Target, an acyl carrier protein from Nocardiopsis (possibly a single domain of it): MTDSVDGVSELRAWLIEEVARRTATDPRRVDPALPFSALGLTSRGAAELTGALEVHMGRPVPTLLAWQYPSIDTLARHLVTGAHPAAAAGPAPAAGAPAEEPFRR

Starting binder, a nanobody (VHH): QVQLVESGGGSVQAGGSLRLSCAASGSDFVVLSMGWYRQAPGKQRELVAAILIDGGTNYADFVKGRFTISRDNAKNTVYLQMNSLKPEDTAVYYCKAKVVGEDGGFLEYDYWGQGTQVTVSS

The predicted pose of the binder on its target:
């Protein structure tokens, strides 16, 4: 893995714009410390965000990271620094959706 | 559940072409993105090309001008046309898909193919 991101602040700014677009809100009003669900991002929207992020960063971004690091700040920090979840991680999964959505087929 | 079936790898001489394909099969899912990664021995897996459901694409810098990613959404299939191949393109190429269930019921969202070998000899 090559380091294609110049730091947490640059990735945070990209994520702010991307979340704002997906929630139709003013980027200046996106609080990067709030859980994605509080910002109005759905579970599908969070999965799509990791897809866009994967393309942006040029490396795999597991979808579950949006649940493990459920805010812009925690996700950006993890992706750039690899910090341990216990030190930086926020609480429970994003979007208010439980991990047990309707049973897969 | 989703299964990815890759094809089209093989051996060619430098300057040659290959076309990779990857089909996502299963029931009750929506593909969010598909793409190709590659890994040479002793190196980290790296993006080659990806395409989002809305048509957005990204290509690694080393690929520009030589490879083209395209999709057939009706078949949930992605293609990578690889032209002007060089020996440094030798690697195992992996298809990757991000999916969601139509009702949100999947436990797994990220799927990888088993990989297909591409070998380019000088």
């Amino acid at each position: 893995m090559t380091d294609s991101v110049d730091g947490v602040s640059e990735l945070r700014a990209w994520l702010i714009e991307e979340v704002a677009r997906r929630t139709a809100t003013d980027p200046r009003r996106v609080d990067p410390a709030l859980p994605f669900s509080a910002l109005g991002l759905t579970s599908r929207g969070a999965a799509e965000l990791t897809g866009a992020l994967e393309v942006h960063m040029g490396r795999p971004v597991p979808t579950l990271l949006a649940w493990q690091y459920p805010s812009i700040d925690t996700l950006a920090r993890h992706l750039v620094t690899g910090a341990h979840p216990a030190a930086a991680a926020g609480p429970a999964p994003a979007a208010g959706a439980p991990a047990e959505e309707p049973f897969r087929r | 559940q989703v299964q990815l079936v890759e094809s089209g790898g093989g051996s060619v001489q430098a300057g040659g072409s290959l076309r990779l394909s990857c089909a996502a099969s299963g029931s009750d899912f929506v593909v969010l993105s598909m793409g190709w990664y590659r890994q040479a021995p002793g190196k980290q897996r790296e993006l080659v090309a990806a395409i989002l459901i809305d048509g957005g694409t990204n290509y690694a810098d080393f690929v520009k001008g030589r490879f083209t990613i395209s999709r057939d959404n009706a078949k949930n299939t992605v293609y990578l046309q690889m032209n002007s191949l060089k020996p440094e393109d030798t690697a195992v190429y992996y298809c990757k898909a991000k999916v969601v269930g139509e009702d949100g019921g999947f436990l797994e969202y990220d799927y990888w193919g088993q990989g297909t070998q591409v070998t380019v000899s000088s």

The site centered on the target's helical stretch from R44 to V55 and the segment after it, G58 to L64. The nanobody covered it with all three CDRs, while framework residues Y37, L47 and W112 lay against target G58, R59 and P60. Residues are numbered sequentially along each chain, with no antibody scheme.

Every structure here was modeled, so each binding effect is a prediction rather than a measurement. Each trial was compared with the reference, the best design up to that point.

Trial 1 made the edit D110Q in CDR3. Binder D110 lay against target P62 and T63 and hydrogen-bonded to both the side chain and backbone of T63. Predicted binding under D110Q was severely impaired. No reliable complex emerged, suggesting that a longer, neutral amide could not stand in for the carboxylate.

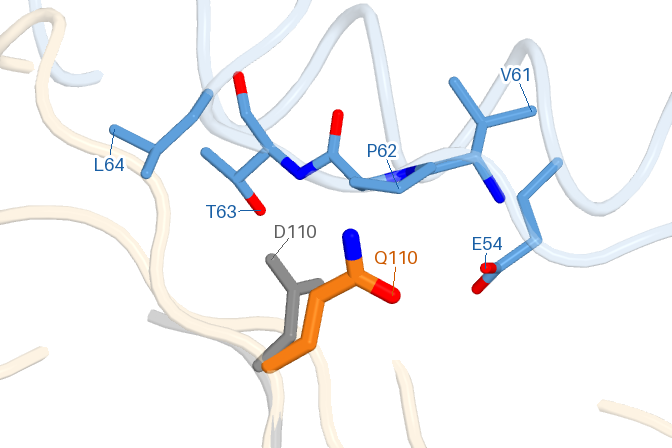
D110Q beside target P62 and T63, overlaid on the earlier pose, with the old side chain gray, the new one orange and target residues blue. Each close-up shows one of several predicted models, with close polar atoms joined by dashes; the text follows the consensus of the predictions, so the two can differ.

Trial 2 combined S27F in CDR1 with K96N in CDR3. Binder S27 had no stable contact, while K96 formed a salt bridge with target E54. With these edits, the nanobody was predicted to be a far looser partner. The model could not place it with confidence. Losing the charge pair was the likelier cause, though neither edit was tested alone.

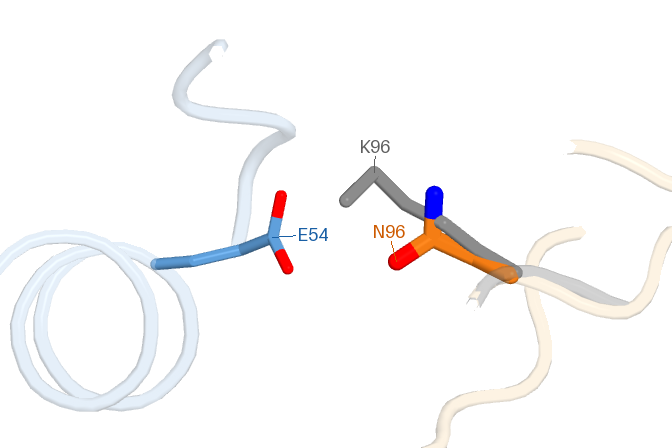
K96N near target E54, overlaid on the earlier pose.

Trial 3 tested F106N, at a CDR3 position with no lasting hold on the target. Predicted binding stayed about level, and the reference was kept. The pose moved, but the asparagine found no steady partner either, so the ring had probably contributed little.

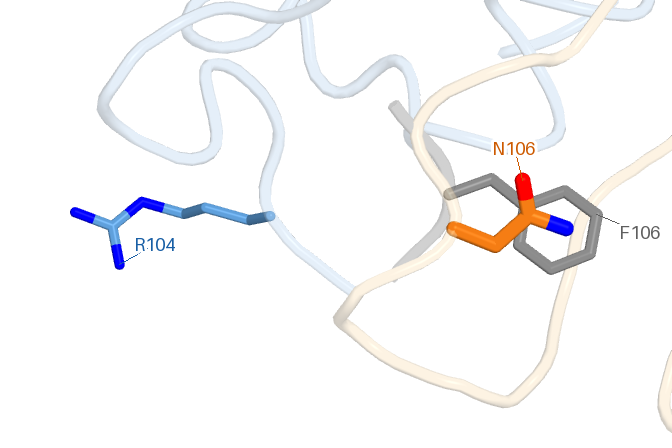
F106N with target R104.

Trial 4 tested K98N in CDR3. Binder K98 lay along target T50, G51 and E54 and hydrogen-bonded to T50, T63 and the backbone of V61. Computed binding under K98N was badly impaired. The variant had no dependable pose. Lysine's long chain and terminal amine seemed to link the helix to the following segment, a reach that asparagine lacks.

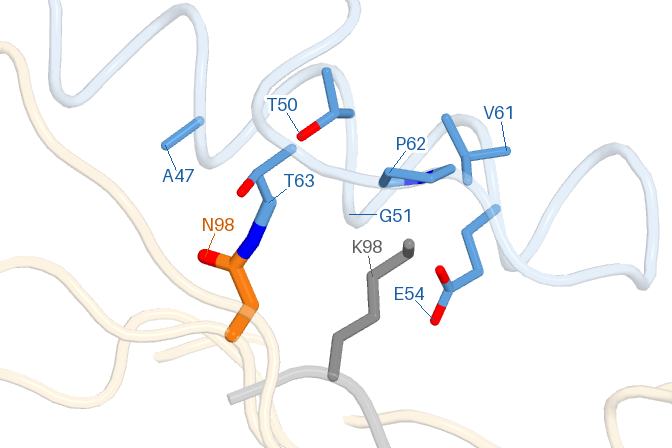
K98N among target T50, G51, E54, V61 and T63.

Trial 5 combined I53Y in CDR2 with K98N, Y109L and D110L. Binder I53 only grazed target R44, and Y109 rested on target T63 and L64, while binder K98 and D110 both hydrogen-bonded to target T63. The target was predicted to find this variant a much looser partner. No convincing complex formed. K98N had been enough for that by itself, so little could be learned about the other edits.

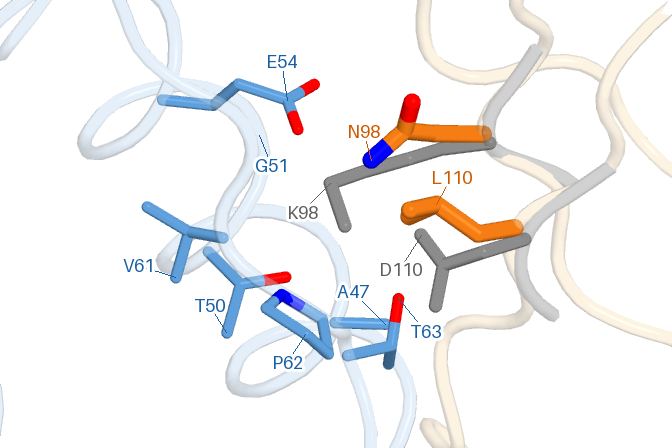
K98N and D110L near target T50, E54 and T63, overlaid on the earlier pose.

Trial 6 tested V100Y in CDR3, where the valine touched target R44. Predicted binding went up, and this design became the reference. The pose shifted, and the tyrosine lay against target S43 as well as R44. Its broad ring probably covered this end of the helix better than the small valine had.

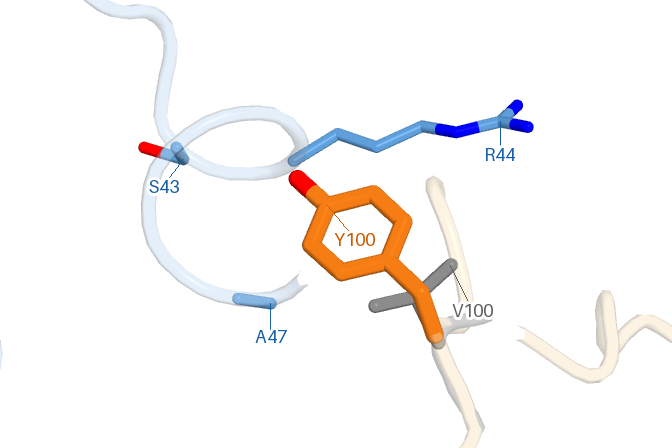
V100Y against target S43, R44 and A47, with the old binder overlaid on the new pose.

Trial 7 tested D110N. The binder's aspartate still gripped target T63, despite sitting near the like charge of target E54. Modeled binding under D110N was sharply impaired. No trustworthy pose remained. Asparagine is nearly the same size, so the carboxylate's strength as a hydrogen-bond acceptor apparently outweighed any repulsion.

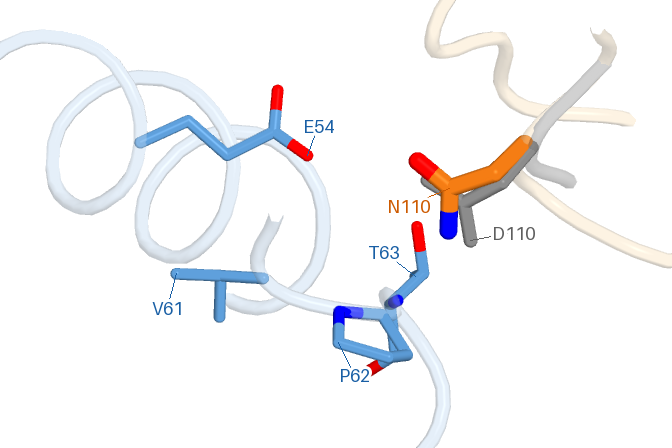
D110N near target E54, P62 and T63, overlaid on the earlier pose.

Trial 8 tested Y100P, replacing the ring that covered target S43 and R44. With proline there, the nanobody was expected to be a far looser partner. The model settled on no clear arrangement. Proline removes the aromatic surface and constrains the backbone, and either could have been responsible.

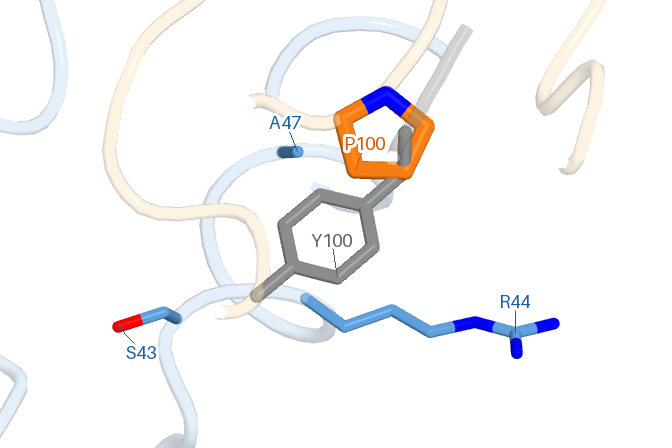
Y100P near target S43, R44 and A47, overlaid on the earlier pose.

Trial 9 combined G101P and G104D, at CDR3 glycines with no steady contacts. Computed binding rose, and both edits entered the reference. Binder P101 had no regular partner, but D104 formed a salt bridge with R104 in the target's C-terminal tail. As the pose shifted, binder Y109 reached target W67, and binder N58 lost its hydrogen bond to the backbone of target V55. The new charge pair or a stiffer loop could each have helped.

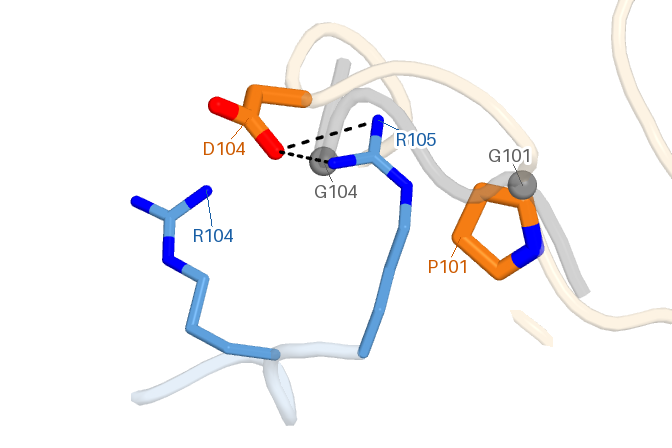
G104D and G101P with target R104 and R105, with the old binder overlaid on the new pose.

Trial 10 tested Y100E. The tyrosine now covered target S43, R44 and A47 and hydrogen-bonded to the backbone of target R104. Predicted binding under Y100E was greatly impaired. The glutamate formed a salt bridge with target R44 but gave up the other contacts, and in the altered pose binder Y109 left target W67. Matching the arginine's charge seemed a poor trade for the ring's coverage.

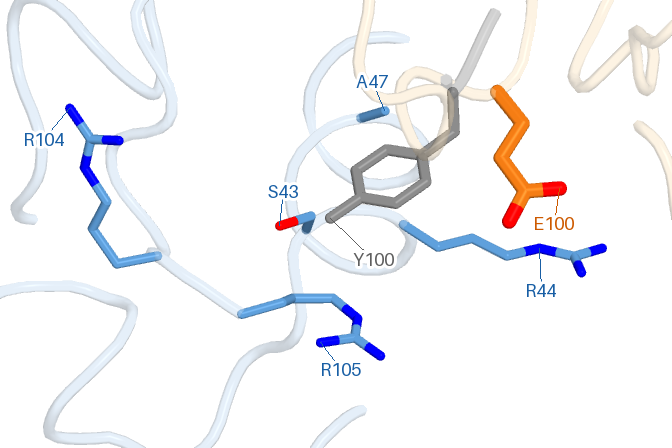
Y100E with target S43, R44, A47 and R104.

Trial 11 combined K98Y and E102Y in CDR3. Binder K98 held its hydrogen bonds to target T50, V61 and T63 and a salt bridge with target E54, while the backbone of binder E102 bonded to target R105. The variant was predicted to be a much looser partner. It could not be placed reliably. As with K98N, loss of the lysine was a plausible cause, though E102Y may have contributed.

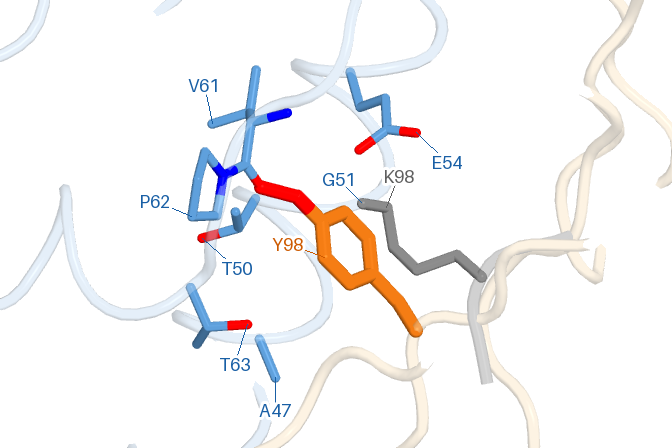
K98Y among target T50, G51, E54, V61 and T63.

Trial 12 combined T57I in CDR2 with F106V, L107M and E108Q in CDR3. Binder T57 and L107 had no stable contacts, F106 brushed target P102, and E108 touched target P98. Predicted binding went up, and all four edits were carried forward. Of the new residues, only M107 made steady contact, with target E101. Binder Y100 left target A47 but gained a hydrogen bond to target S43, and binder P101 and D104 engaged target R105. The loop may have settled more favorably, but no single edit could be credited.

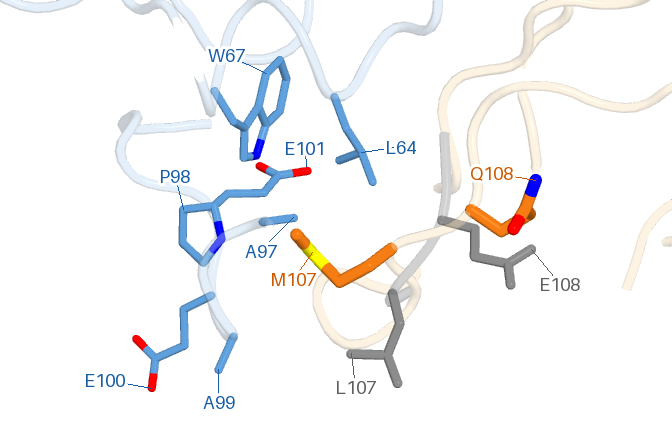
L107M and E108Q near target L64, W67, P98 and E101.

Trial 13 combined Y100V, G105D, V106F and M107E. Binder Y100 lay against target S43, R44 and R105, hydrogen-bonding to S43 and R105. Binder M107 touched target E101, while G105 and V106 had no firm contacts. Modeled binding under these edits was heavily impaired. The pose changed, leaving the valine just brushing target A47 and the phenylalanine grazing target S43 and W67. The new acids found no partners, and binder P101 and D104 let go of target R105. The result fitted a preference for tyrosine at 100 without isolating it.

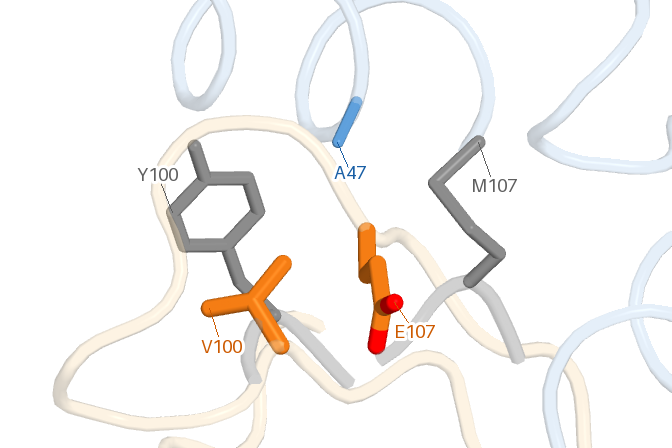
Y100V and M107E with target A47, with the old binder overlaid on the new pose.

Trial 14 combined I53Y, N58Y, Y100W and D110E. In CDR2, I53 skimmed target R44 and E48, and N58 rested on target V55. In CDR3, Y100 held target S43, R44 and R105, and D110 held target T63. The target was expected to find this nanobody a far looser partner. Both new tyrosines made the same contacts as the residues they replaced, and the glutamate kept the bonds to target T63, consistent with a need for a carboxylate. The tryptophan covered target S43, R44, A47 and W67 but made no hydrogen bonds. Those missing bonds, or the tail contacts that binder P101, D104 and M107 lost as the pose moved, might explain the drop.

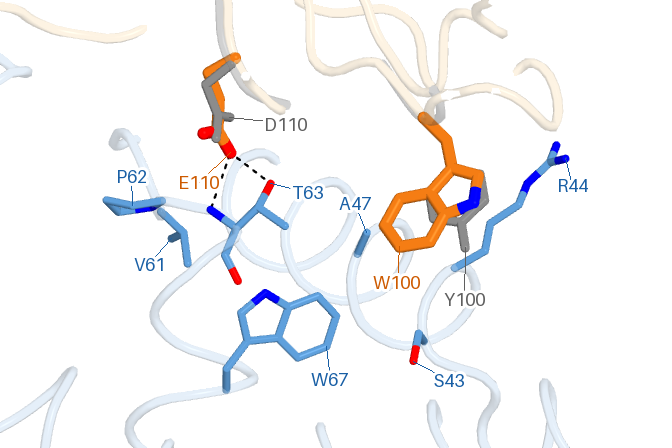
D110E and Y100W near target S43, R44, T63 and W67, with the old binder overlaid on the new pose.

Trial 15 tested P101F, where the binder's backbone hydrogen-bonded to target R105. Computed binding went down. The phenylalanine made no lasting contact, and neighboring Y100 lost its hydrogen bond to target S43. Proline had probably helped by shaping the loop.

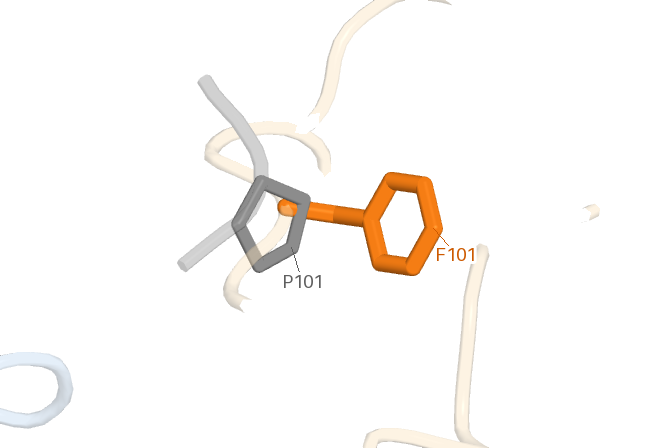
P101F, with no target residue close enough to be drawn.

Trial 16 tested L32W in CDR1, where the leucine sat against target A47 and E48. Predicted binding under L32W was strongly impaired. The tryptophan lay on target E48 and G51 instead, and binder Y100 lost target S43 and R105. Binder Y37 and K96 gained contact with target E54, but the bulky ring seemed to have pushed the nanobody into a poorer pose.

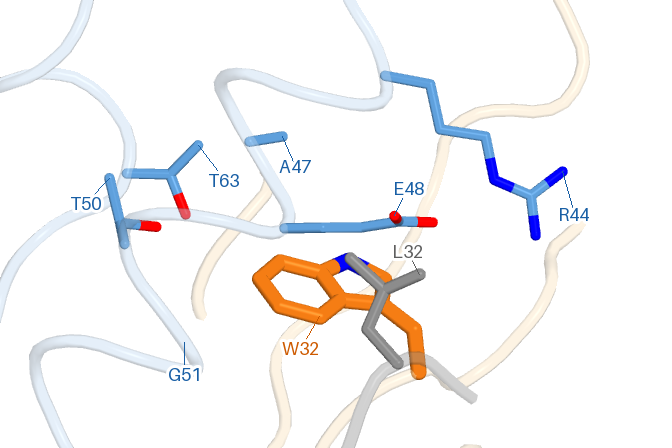
L32W against target A47, E48 and G51.

Trial 17 combined L32K and N58D. Binder L32 touched target A47 and E48, and binder N58 touched target V55. With this pair, the nanobody was predicted to be a much looser partner. No credible pose was found, even though a lysine might have paired with target E48. Placing charges against the nonpolar target A47 and V55 may have been costly, but the edits were not separated.

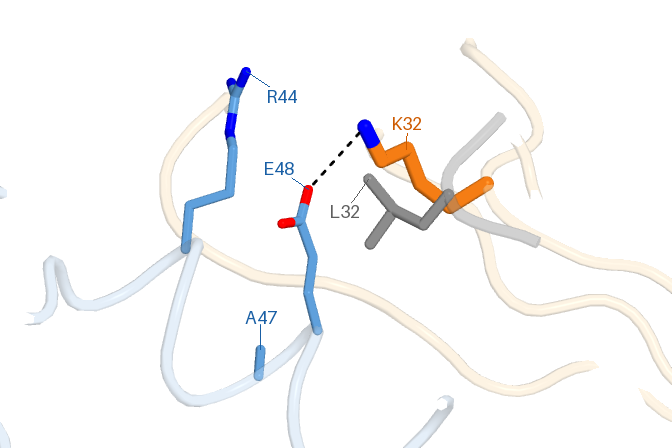
L32K near target R44, A47 and E48.

Trial 18 combined L32F and Y109F. Binder L32 lay on target A47 and E48, while Y109 covered target T63, L64 and W67 and hydrogen-bonded to target E101. Modeled binding fell. F32 kept the leucine's contacts, but F109, lacking the hydroxyl, retained only target T63 and L64. Elsewhere, some contacts were gained, but binder L47 lost a backbone hydrogen bond to target G58, and binder Y100 lost its bond to target S43. Either the extra bulk or the missing hydroxyl could have been responsible.

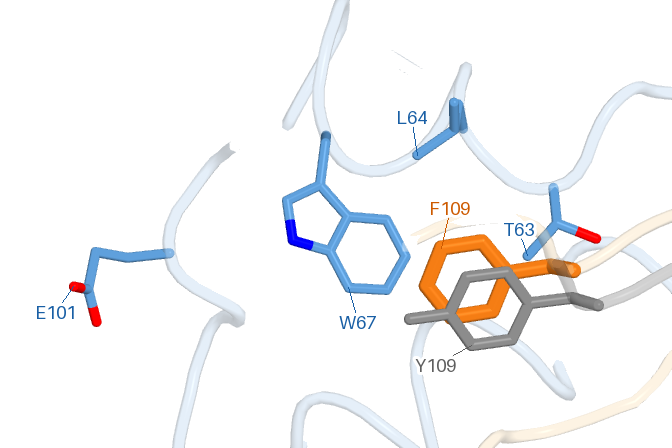
Y109F with target T63, L64, W67 and E101.

Trial 19 tested L52D in CDR2, where the leucine by then only brushed target G51, A52 and V55. Predicted binding under L52D was improved, and the edit was kept. The aspartate sat against target A52 and V55 in a shifted pose. Binder S33 now touched target G51 and hydrogen-bonded to target E54, and binder V30 reached target R44. Binder L47 lost its backbone bond to target G58, and binder M107 left target E101. The aspartate's own contacts hardly explained the gain, but a shorter side chain may have let CDR1 and CDR2 sit closer to the helix.

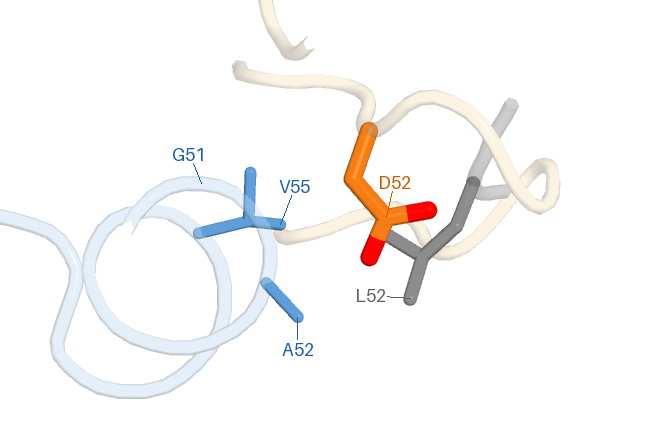
L52D beside target G51, A52 and V55.

That design was the best overall, carrying L52D, T57I, V100Y, G101P, G104D, F106V, L107M and E108Q. Its interface was modeled with confidence, and it was predicted to bind far better than the starting nanobody.

Final sequence: QVQLVESGGGSVQAGGSLRLSCAASGSDFVVLSMGWYRQAPGKQRELVAAIDIDGGINYADFVKGRFTISRDNAKNTVYLQMNSLKPEDTAVYYCKAKVYPEDDGVMQYDYWGQGTQVTVSS

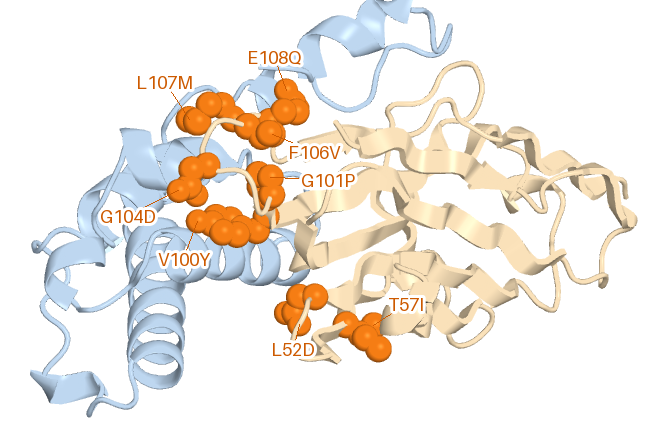
The final complex, with the target pale blue, the binder pale orange and the side chains that differ from the start as orange spheres.

The predictions favored a polar core in CDR3. Binder K98 reached target T50, E54, V61 and T63, binder D110 hydrogen-bonded to target T63, and binder K96 paired with target E54. This called for long, positive side chains at 98 and probably 96, and a short carboxylate at 110. Around that core, the models preferred tyrosine at binder position 100 over target S43, R44 and A47, proline at 101, and leucine at 32 against target A47 and E48.

In CDR2, aspartate was favored over leucine at 52, and in the final model binder D54 formed salt bridges with target R21 and R22. Binder N58 held target V55 and H56, binder Y109 covered target T63 and L64, and the framework rested on target G58 to P60, though none of these binder positions was tested alone. Contacts with the target's probably flexible tail came and went and were absent from the final interface, so they looked like a weak basis for design.

The predictions argued against neutralizing binder position 110, replacing the lysines, adding bulk at 32, or trading the tyrosine at 100 for proline or a salt bridge.